Interviewer: The target is acyl-CoA thioesterase from Gammaproteobacteria: MCTKPPDYRFRVALHDTDAAGILFFAHLFRYAHDAYETWMESRGFSLAKMIRDADLALPLVHAEADYQRPLRHGDRVEVLVDVAVIGTGSFGIDYRFQSAGGELAASARTAHACIDPRTGAPCRLPVDLHRALSNAMSGSRMRPPQEPAGE

The starting minibinder is: MLSYIISSKVFDKYFGDFYKFMKNGILPVTLLYYDLEKNPEKYTEEDRKLIQLEADLLQMLLMGEIDADEANEILKKNGFPDVKIEAVKQ

Co-folded model of the target and the binder:
Amino acid sequence: MCTKPPDYRFRVALHDTDAAGILFFAHLFRYAHDAYETWMESRGFSLAKMIRDADLALPLVHAEADYQRPLRHGDRVEVLVDVAVIGTGSFGIDYRFQSAGGELAASARTAHACIDPRTGAPCRLPVDLHRALSNAMSGSRMRPPQEPAGE
Amino acid sequence: MLSYIISSKVFDKYFGDFYKFMKNGILPVTLLYYDLEKNPEKYTEEDRKLIQLEADLLQMLLMGEIDADEANEILKKNGFPDVKIEAVKQ
């Protein structure tokens, strides 16, 4: 029936594939990062602004992926973004890459560290970021599909 | 999730201090792959060859076209006998 809309969509471009027409693994993470950036903006956190203002750095410090089926040139892919874990100075994001039919094609997980860009040292998640991640984690896991309709 | 560890030192050479907490594997090769594309003159010819080979091998490993033993034979035959790829489970 009504389900959560995807957080991001893309179509596999020809120049992102290997000689067999299969999405090259490095580009899976580029699409994941695009989804993550879009998702962060929807939560009030512009990565571009953070970089520009030197307020906070959230570098990627770990990535892993699992492929259930190849993604091929021309495939339409929907990405679902979830908060996997929240630490004191880091957080993890899960990505599900679904084909147009809703079948899982790939999944990924990334870990992001909180770094003070002025010193290069680890730092704590800002309170507002921690809260936004916590709210998204609770909402994503626990929310029924039809939350706003009959309020 | 299946992942891979790679013993090459090329990531540390170009990203060492900033990414010293990162384990060698899929993310280091991804970062090298993109940085090589953006800044090709930064890298020696030998390092470019290794980065490209590691990326191609990871693609084949992730697609199930080869296993780690086959990947390591390819590394050896292409002049990188001291570089090893090892599969790890999550």
């Amino acid at each position: 029936m009504c389900t959560k809309p995807p957080d991001y969509r893309f179509r596999v471009a020809l120049h992102d594939t290997d000689a067999a027409g299969i999405l090259f693994f490095a580009h899976l993470f580029r699409y994941a990062h695009d989804a993550y950036e879009t998702w962060m903006e929807s939560r009030g956190f512009s990565l571009a602004k953070m970089i520009r203002d030197a307020d906070l750095a959230l570098p990627l410090v770990h990535a892993e992926a699992d492929y259930q089926r190849p993604l091929r040139h021309g495939d339409r892919v929907e990405v679902l973004v979830d908060v996997a874990v929240i630490g004191t100075g880091s957080f993890g994001i899960d990505y599900r890459f679904q084909s147009a039919g809703g079948e899982l094609a790939a999944s990924a997980r990334t870990a992001h560290a909180c770094i003070d860009p002025r010193t290069g040292a680890p730092c704590r998640l800002p309170v507002d970021l921690h809260r936004a991640l916590s709210n998204a984690m609770s909402g994503s896991r626990m929310r029924p599909p039809q939350e706003p309709a009959g309020e | 999730m299946l992942s891979y560890i790679i013993s090459s030192k090329v990531f540390d050479k170009y990203f060492g201090d900033f990414y010293k907490f990162m384990k060698n594997g899929i993310l280091p090769v991804t970062l090298l792959y993109y940085d090589l594309e953006k800044n090709p003159e930064k890298y020696t010819e030998e390092d470019r060859k290794l980065i490209q080979l590691e990326a191609d091998l990871l693609q084949m490993l992730l697609m199930g076209e080869i296993d780690a033993d086959e990947a390591n034979e390819i590394l050896k035959k292409n002049g990188f006998p001291d570089v090893k790829i090892e599969a790890v489970k999550q």

Designer: Every structure and outcome here is computed, and none is measured.

Interviewer: The first round is Tyr34Leu. The binder's tyrosine packs against and hydrogen-bonds to the target's Ala26, His27 and Arg30. What happens?

Designer: Predicted binding is stronger, and this becomes the parent, the design that further mutations build on. Leucine rests on Ala26, while binder Glu37 picks up a hydrogen bond to His27. A smaller nonpolar side chain may fit this helix better.

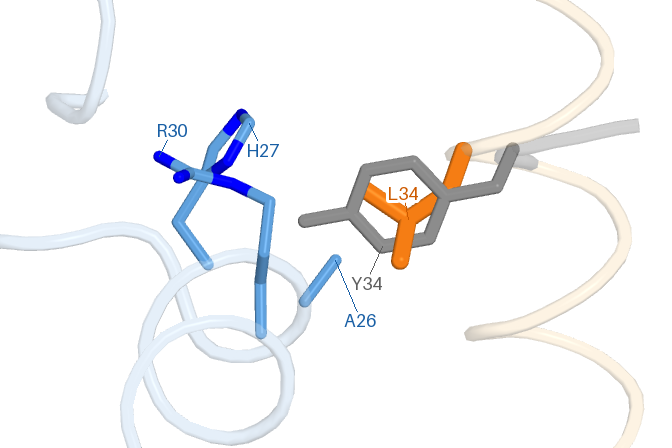
Tyr34Leu, with the old side chain gray, the new one orange, and target Ala26, His27 and Arg30 blue. Here and below, any dashes link polar atoms that lie close in one sampled model; a bond that most other predictions lack is treated as absent in the text.

Interviewer: What about Ala55Lys, in the binder's third helix, where alanine meets target Phe24 and Phe25?

Designer: It is predicted to be harmful, so the parent stays. Lysine keeps only Phe24, and binder Tyr33 loses its packing. A long, charged side chain probably suits this aromatic patch poorly.

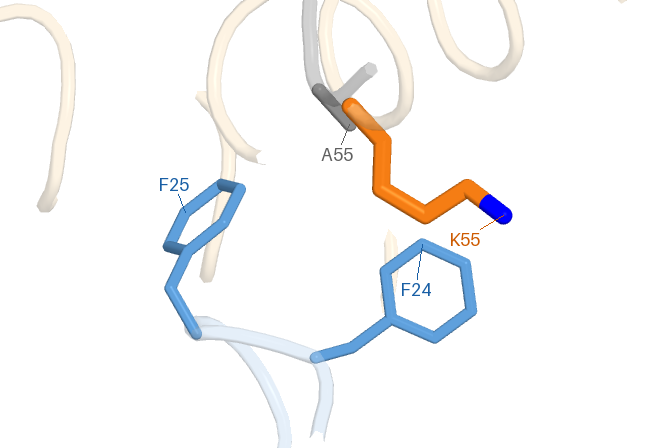
Ala55Lys beside target Phe24 and Phe25.

Interviewer: Binder Gln59 hydrogen-bonds to target Asp18 and the backbone of Leu23 and Phe25, and lies against Phe24. How does Gln59Leu fare?

Designer: Predicted affinity is far lower, and no reliable binding arrangement emerges. Leucine's side chain cannot make those hydrogen bonds, which likely explains the loss. Glutamine stays.

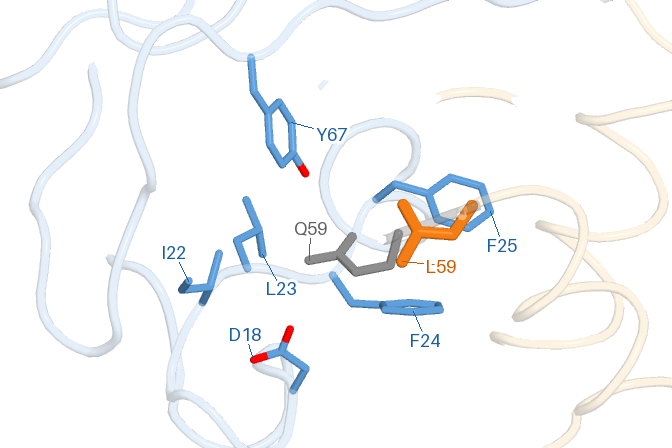
Gln59Leu with target Asp18, Leu23, Phe24 and Phe25.

Interviewer: And Glu37Leu, in the binder's second helix, where glutamate hydrogen-bonds to target His27?

Designer: Predicted binding is about the same, so the parent is kept. Leucine only grazes His27, suggesting that the hydrogen bond adds little, although a new contact between binder Tyr19 and target Pro59 could compensate.

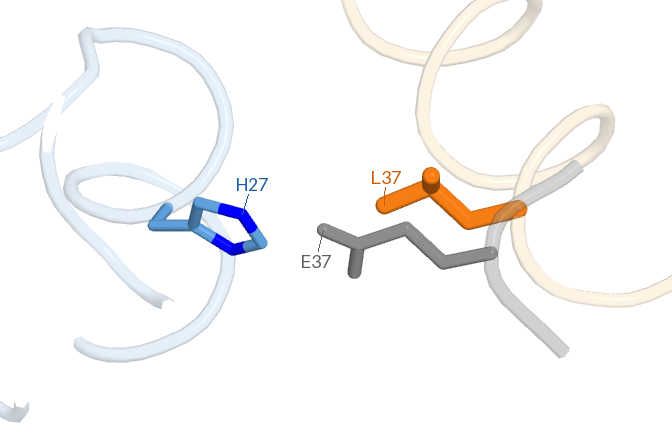
Glu37Leu beside target His27.

Interviewer: In that helix, Leu27 sits against target Leu60, Val61, His62 and Ala63. What does Leu27Phe do?

Designer: It is predicted to be harmless, with no gain to carry forward. The ring contacts target Phe29, Leu60 and Ala63, while binder Met22 reaches His62. This surface seems to accept either hydrophobic shape.

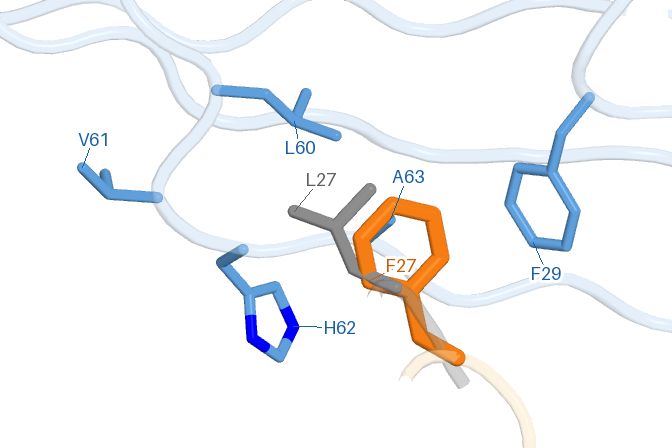
Leu27Phe with target Phe29 and Leu60 through Ala63.

Interviewer: Glu37Asp shortens the binder side chain that bonds to target His27. Does that matter?

Designer: Predicted affinity hardly moves, and the parent stands. Aspartate has no lasting target contact, so both replacements suggest that this hydrogen bond is dispensable.

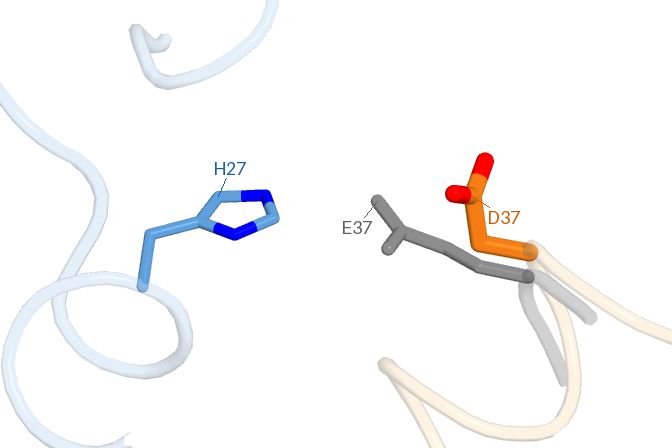
Glu37Asp beside target His27.

Interviewer: How about Gln59Arg, at the glutamine bonded to target Asp18 and the nearby backbone?

Designer: Predicted binding is far weaker, so glutamine remains. The binder cannot be placed with confidence. Arginine could pair with aspartate in principle, but is probably too long to reproduce glutamine's hydrogen bonds.

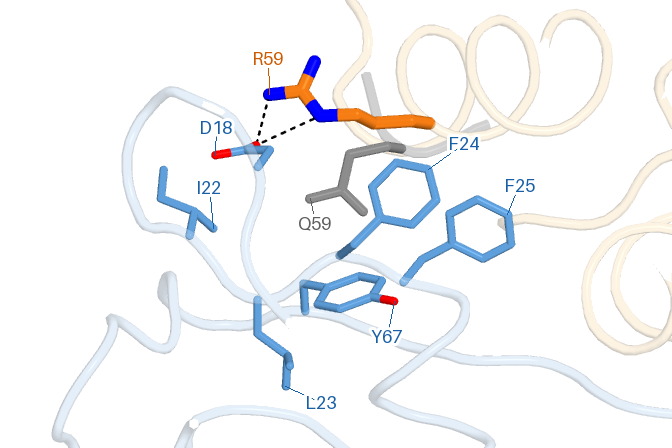
Gln59Arg with target Asp18, Leu23, Phe24 and Phe25.

Interviewer: Tyr33, in the binder's second helix, leans on target Phe24 and Ala26. What follows from Tyr33Arg?

Designer: Predicted affinity is essentially unchanged, and tyrosine is retained. Arginine contacts only Ala26, where its long hydrocarbon stem may stand in for the ring.

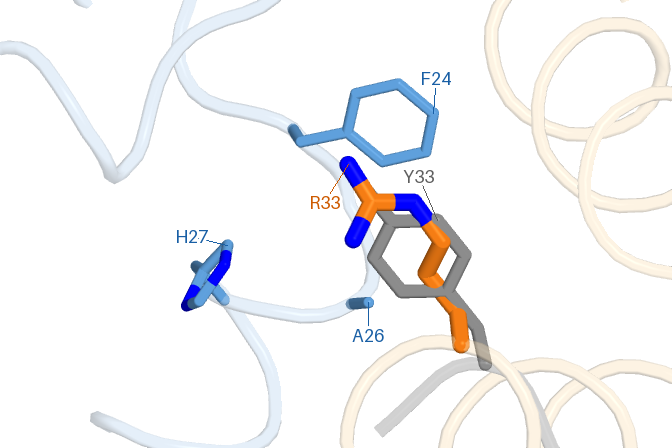
Tyr33Arg near target Phe24, Ala26 and His27.

Interviewer: This round is Leu62Phe, in the binder's third helix. Leucine touches target Phe25 and Tyr67. The result?

Designer: Predicted affinity is higher, making this the new parent. Phenylalanine keeps both contacts and adds target Ala65, plausibly filling the aromatic patch more fully. Binder Ser3 and Lys23 gain hydrogen bonds to the target backbone and Met1 reaches target Arg109, though binder Ile26 and Met63 each lose a contact.

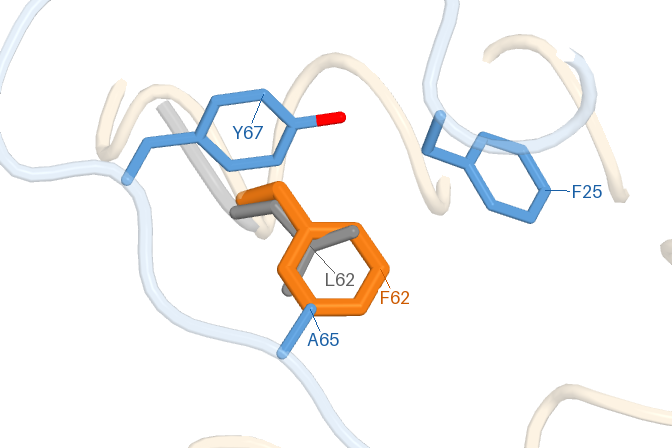
Leu62Phe with target Phe25, Ala65 and Tyr67.

Interviewer: In the binder's opening loop, Leu2 makes a backbone-to-backbone hydrogen bond with target Ala65. What about Leu2Lys?

Designer: The mutation is predicted to be helpful and joins the parent. That bond persists, so the local contacts don't explain the gain. Elsewhere, binder Asn24 replaces Lys23 in bonding to target Val61. Binder Met22 and Met63 gain contacts with target Leu60 and Ile22, respectively, while binder Leu27 leaves target Ala63.

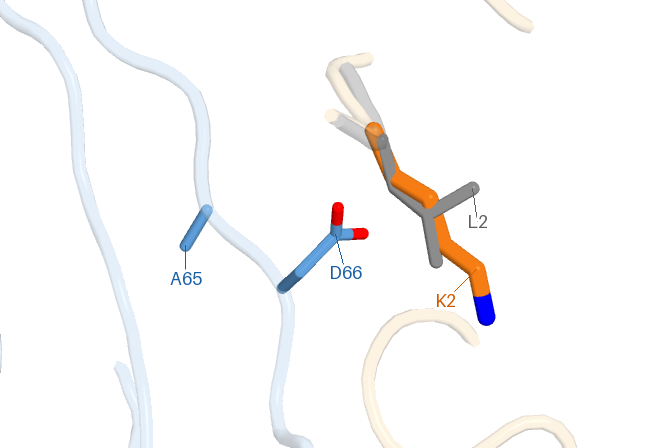
Leu2Lys beside target Ala65 and Asp66.

Interviewer: Binder Leu27 now lies along target Leu60, Val61 and His62. How does Leu27Arg do?

Designer: It is predicted to be very harmful and is set aside. No dependable complex emerges. Since phenylalanine is tolerated here, the likely problem is burying a charge, more than bulk.

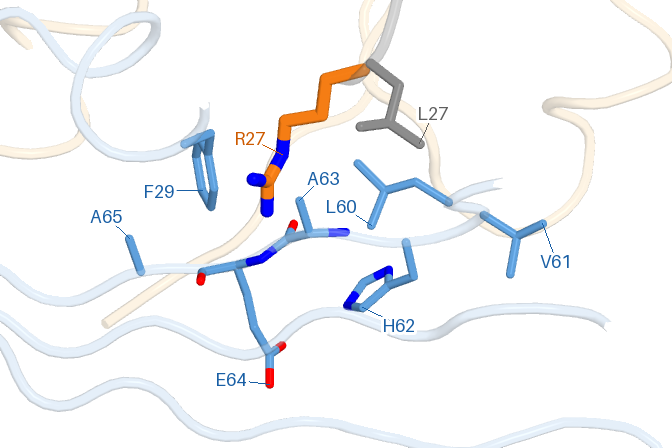
Leu27Arg, laid onto the parent's pose, with target Phe29 and Leu60 through Ala65.

Interviewer: And Tyr33Ala, at the binder ring that meets target Phe24 and Ala26?

Designer: Predicted binding weakens, so tyrosine stays. Alanine just brushes Ala26, and binder Asn24 loses its bond to target Val61. Given the arginine result, this position seems to need reach more than aromaticity.

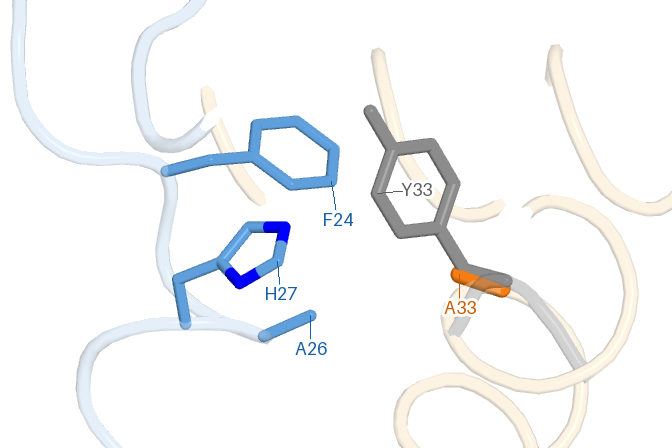
Tyr33Ala near target Phe24, Ala26 and His27.

Interviewer: Ile26, in the binder's second helix, nestles against target Phe29 and Ala63. What does Ile26Arg bring?

Designer: Much lower predicted affinity, and the parent holds. There is no trustworthy placement to inspect, but a long, charged side chain presumably fits badly against these nonpolar residues.

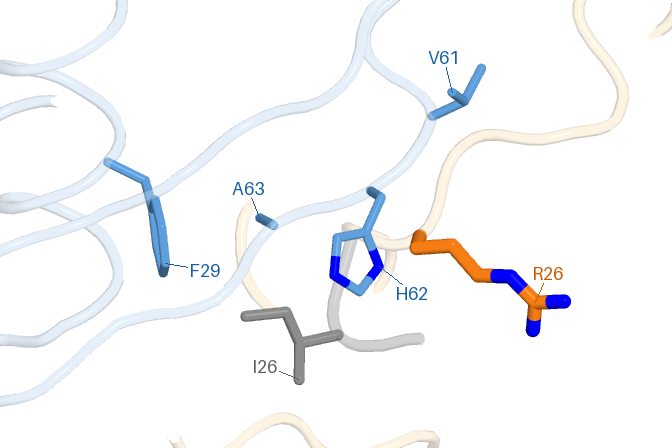
Ile26Arg, laid onto the parent's pose, with target Phe29, Val61, His62 and Ala63.

Interviewer: Met22Ile changes a binder loop residue that rests on target Leu60. What is the effect?

Designer: Weaker binding is predicted, so methionine is kept. Isoleucine only skims target Leu60 and Val61. Binder Phe21 loses target Pro59, and binder Asn24 loses its hydrogen bond. Branching near the backbone may unsettle a loop that flexible methionine suits.

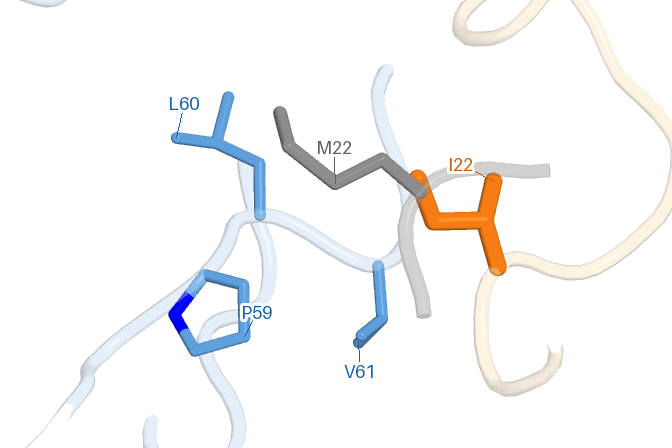
Met22Ile with target Pro59, Leu60 and Val61.

Interviewer: Its neighbor Phe21 covers target Pro59 and Ile115. How does Phe21Lys compare with the parent?

Designer: Predicted affinity drops, and the mutation is left behind. Lysine finds no stable contact, and binder Met1, Met22 and Asn24 each lose one. The ring probably anchors this loop on a nonpolar patch.

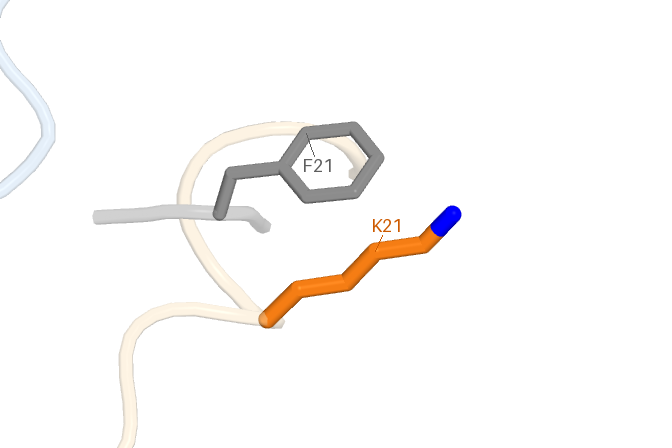
Phe21Lys, with the parent laid onto the new pose and no target residue close enough to draw.

Interviewer: Binder Met1 spans target Glu64 through Asp66 and Ser107 through Arg109, with a backbone hydrogen bond to Asp66. What about Met1Val?

Designer: That is predicted to be harmful, so methionine remains. Valine scarcely reaches target Ala65 and Asp66, and binder Ser3 loses its bond to target Ala63, among other shifts. Valine appears too short to bridge the two strands.

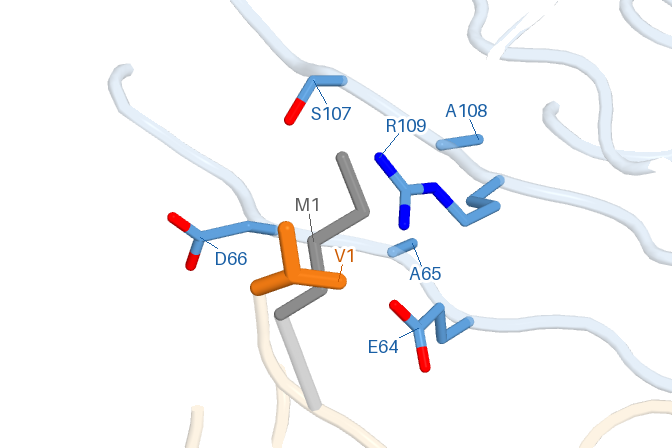
Met1Val with target Glu64 through Asp66 and Ser107 through Arg109.

Interviewer: And Gln59Asn, where the binder's glutamine bonds to target Asp18 and the Leu23 and Phe25 backbone?

Designer: It is predicted to be harmless, leaving the parent in place. Asparagine loses the Leu23 bond, keeps the other two, and sits against target Phe24 and Phe25. Unlike leucine or arginine, it preserves a neutral amide, apparently the important feature.

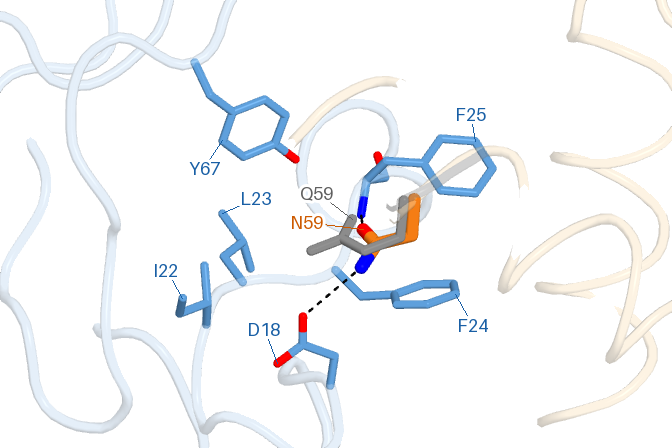
Gln59Asn with target Asp18, Leu23, Phe24 and Phe25.

Interviewer: Which design comes out best overall?

Designer: Leu2Lys+Tyr34Leu+Leu62Phe, with far stronger predicted binding than the start. Its sequence is: MKSYIISSKVFDKYFGDFYKFMKNGILPVTLLYLDLEKNPEKYTEEDRKLIQLEADLLQMLFMGEIDADEANEILKKNGFPDVKIEAVKQ

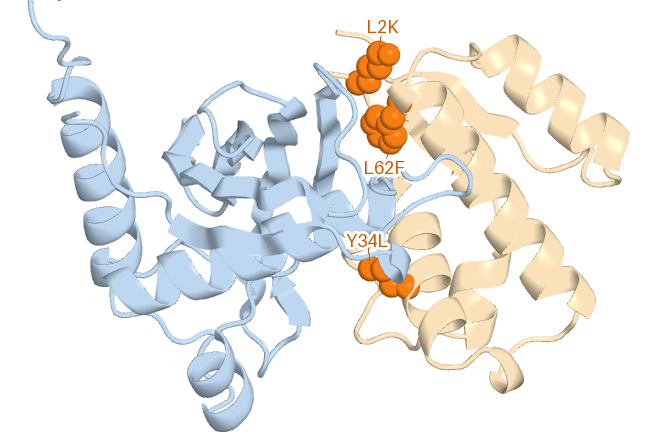
The whole final complex, with the target pale blue, the binder pale orange, and side chains that differ from the start as orange spheres.

Interviewer: What does this target want from a binder?

Designer: The predictions favor a largely hydrophobic face with one polar anchor: glutamine or asparagine at binder position 59, bonding to target Asp18 and the nearby backbone. Around target Phe24, Phe25 and Tyr67, they favor small alanine at 55 and phenylalanine at 62. Near target Ala26, they prefer leucine to tyrosine at 34, and a long side chain at 33.

Along the target stretch from Pro59 to Asp66, they favor binder Phe21, Ile26, leucine or phenylalanine at 27, and methionine at 1 and 22. Lysine is preferred to leucine at 2 for unclear reasons, while 37 is permissive.

They argue against positive charge at 21, 26, 27 or 55, leucine or arginine at 59, alanine at 33, and shorter, branched replacements for Met1 or Met22.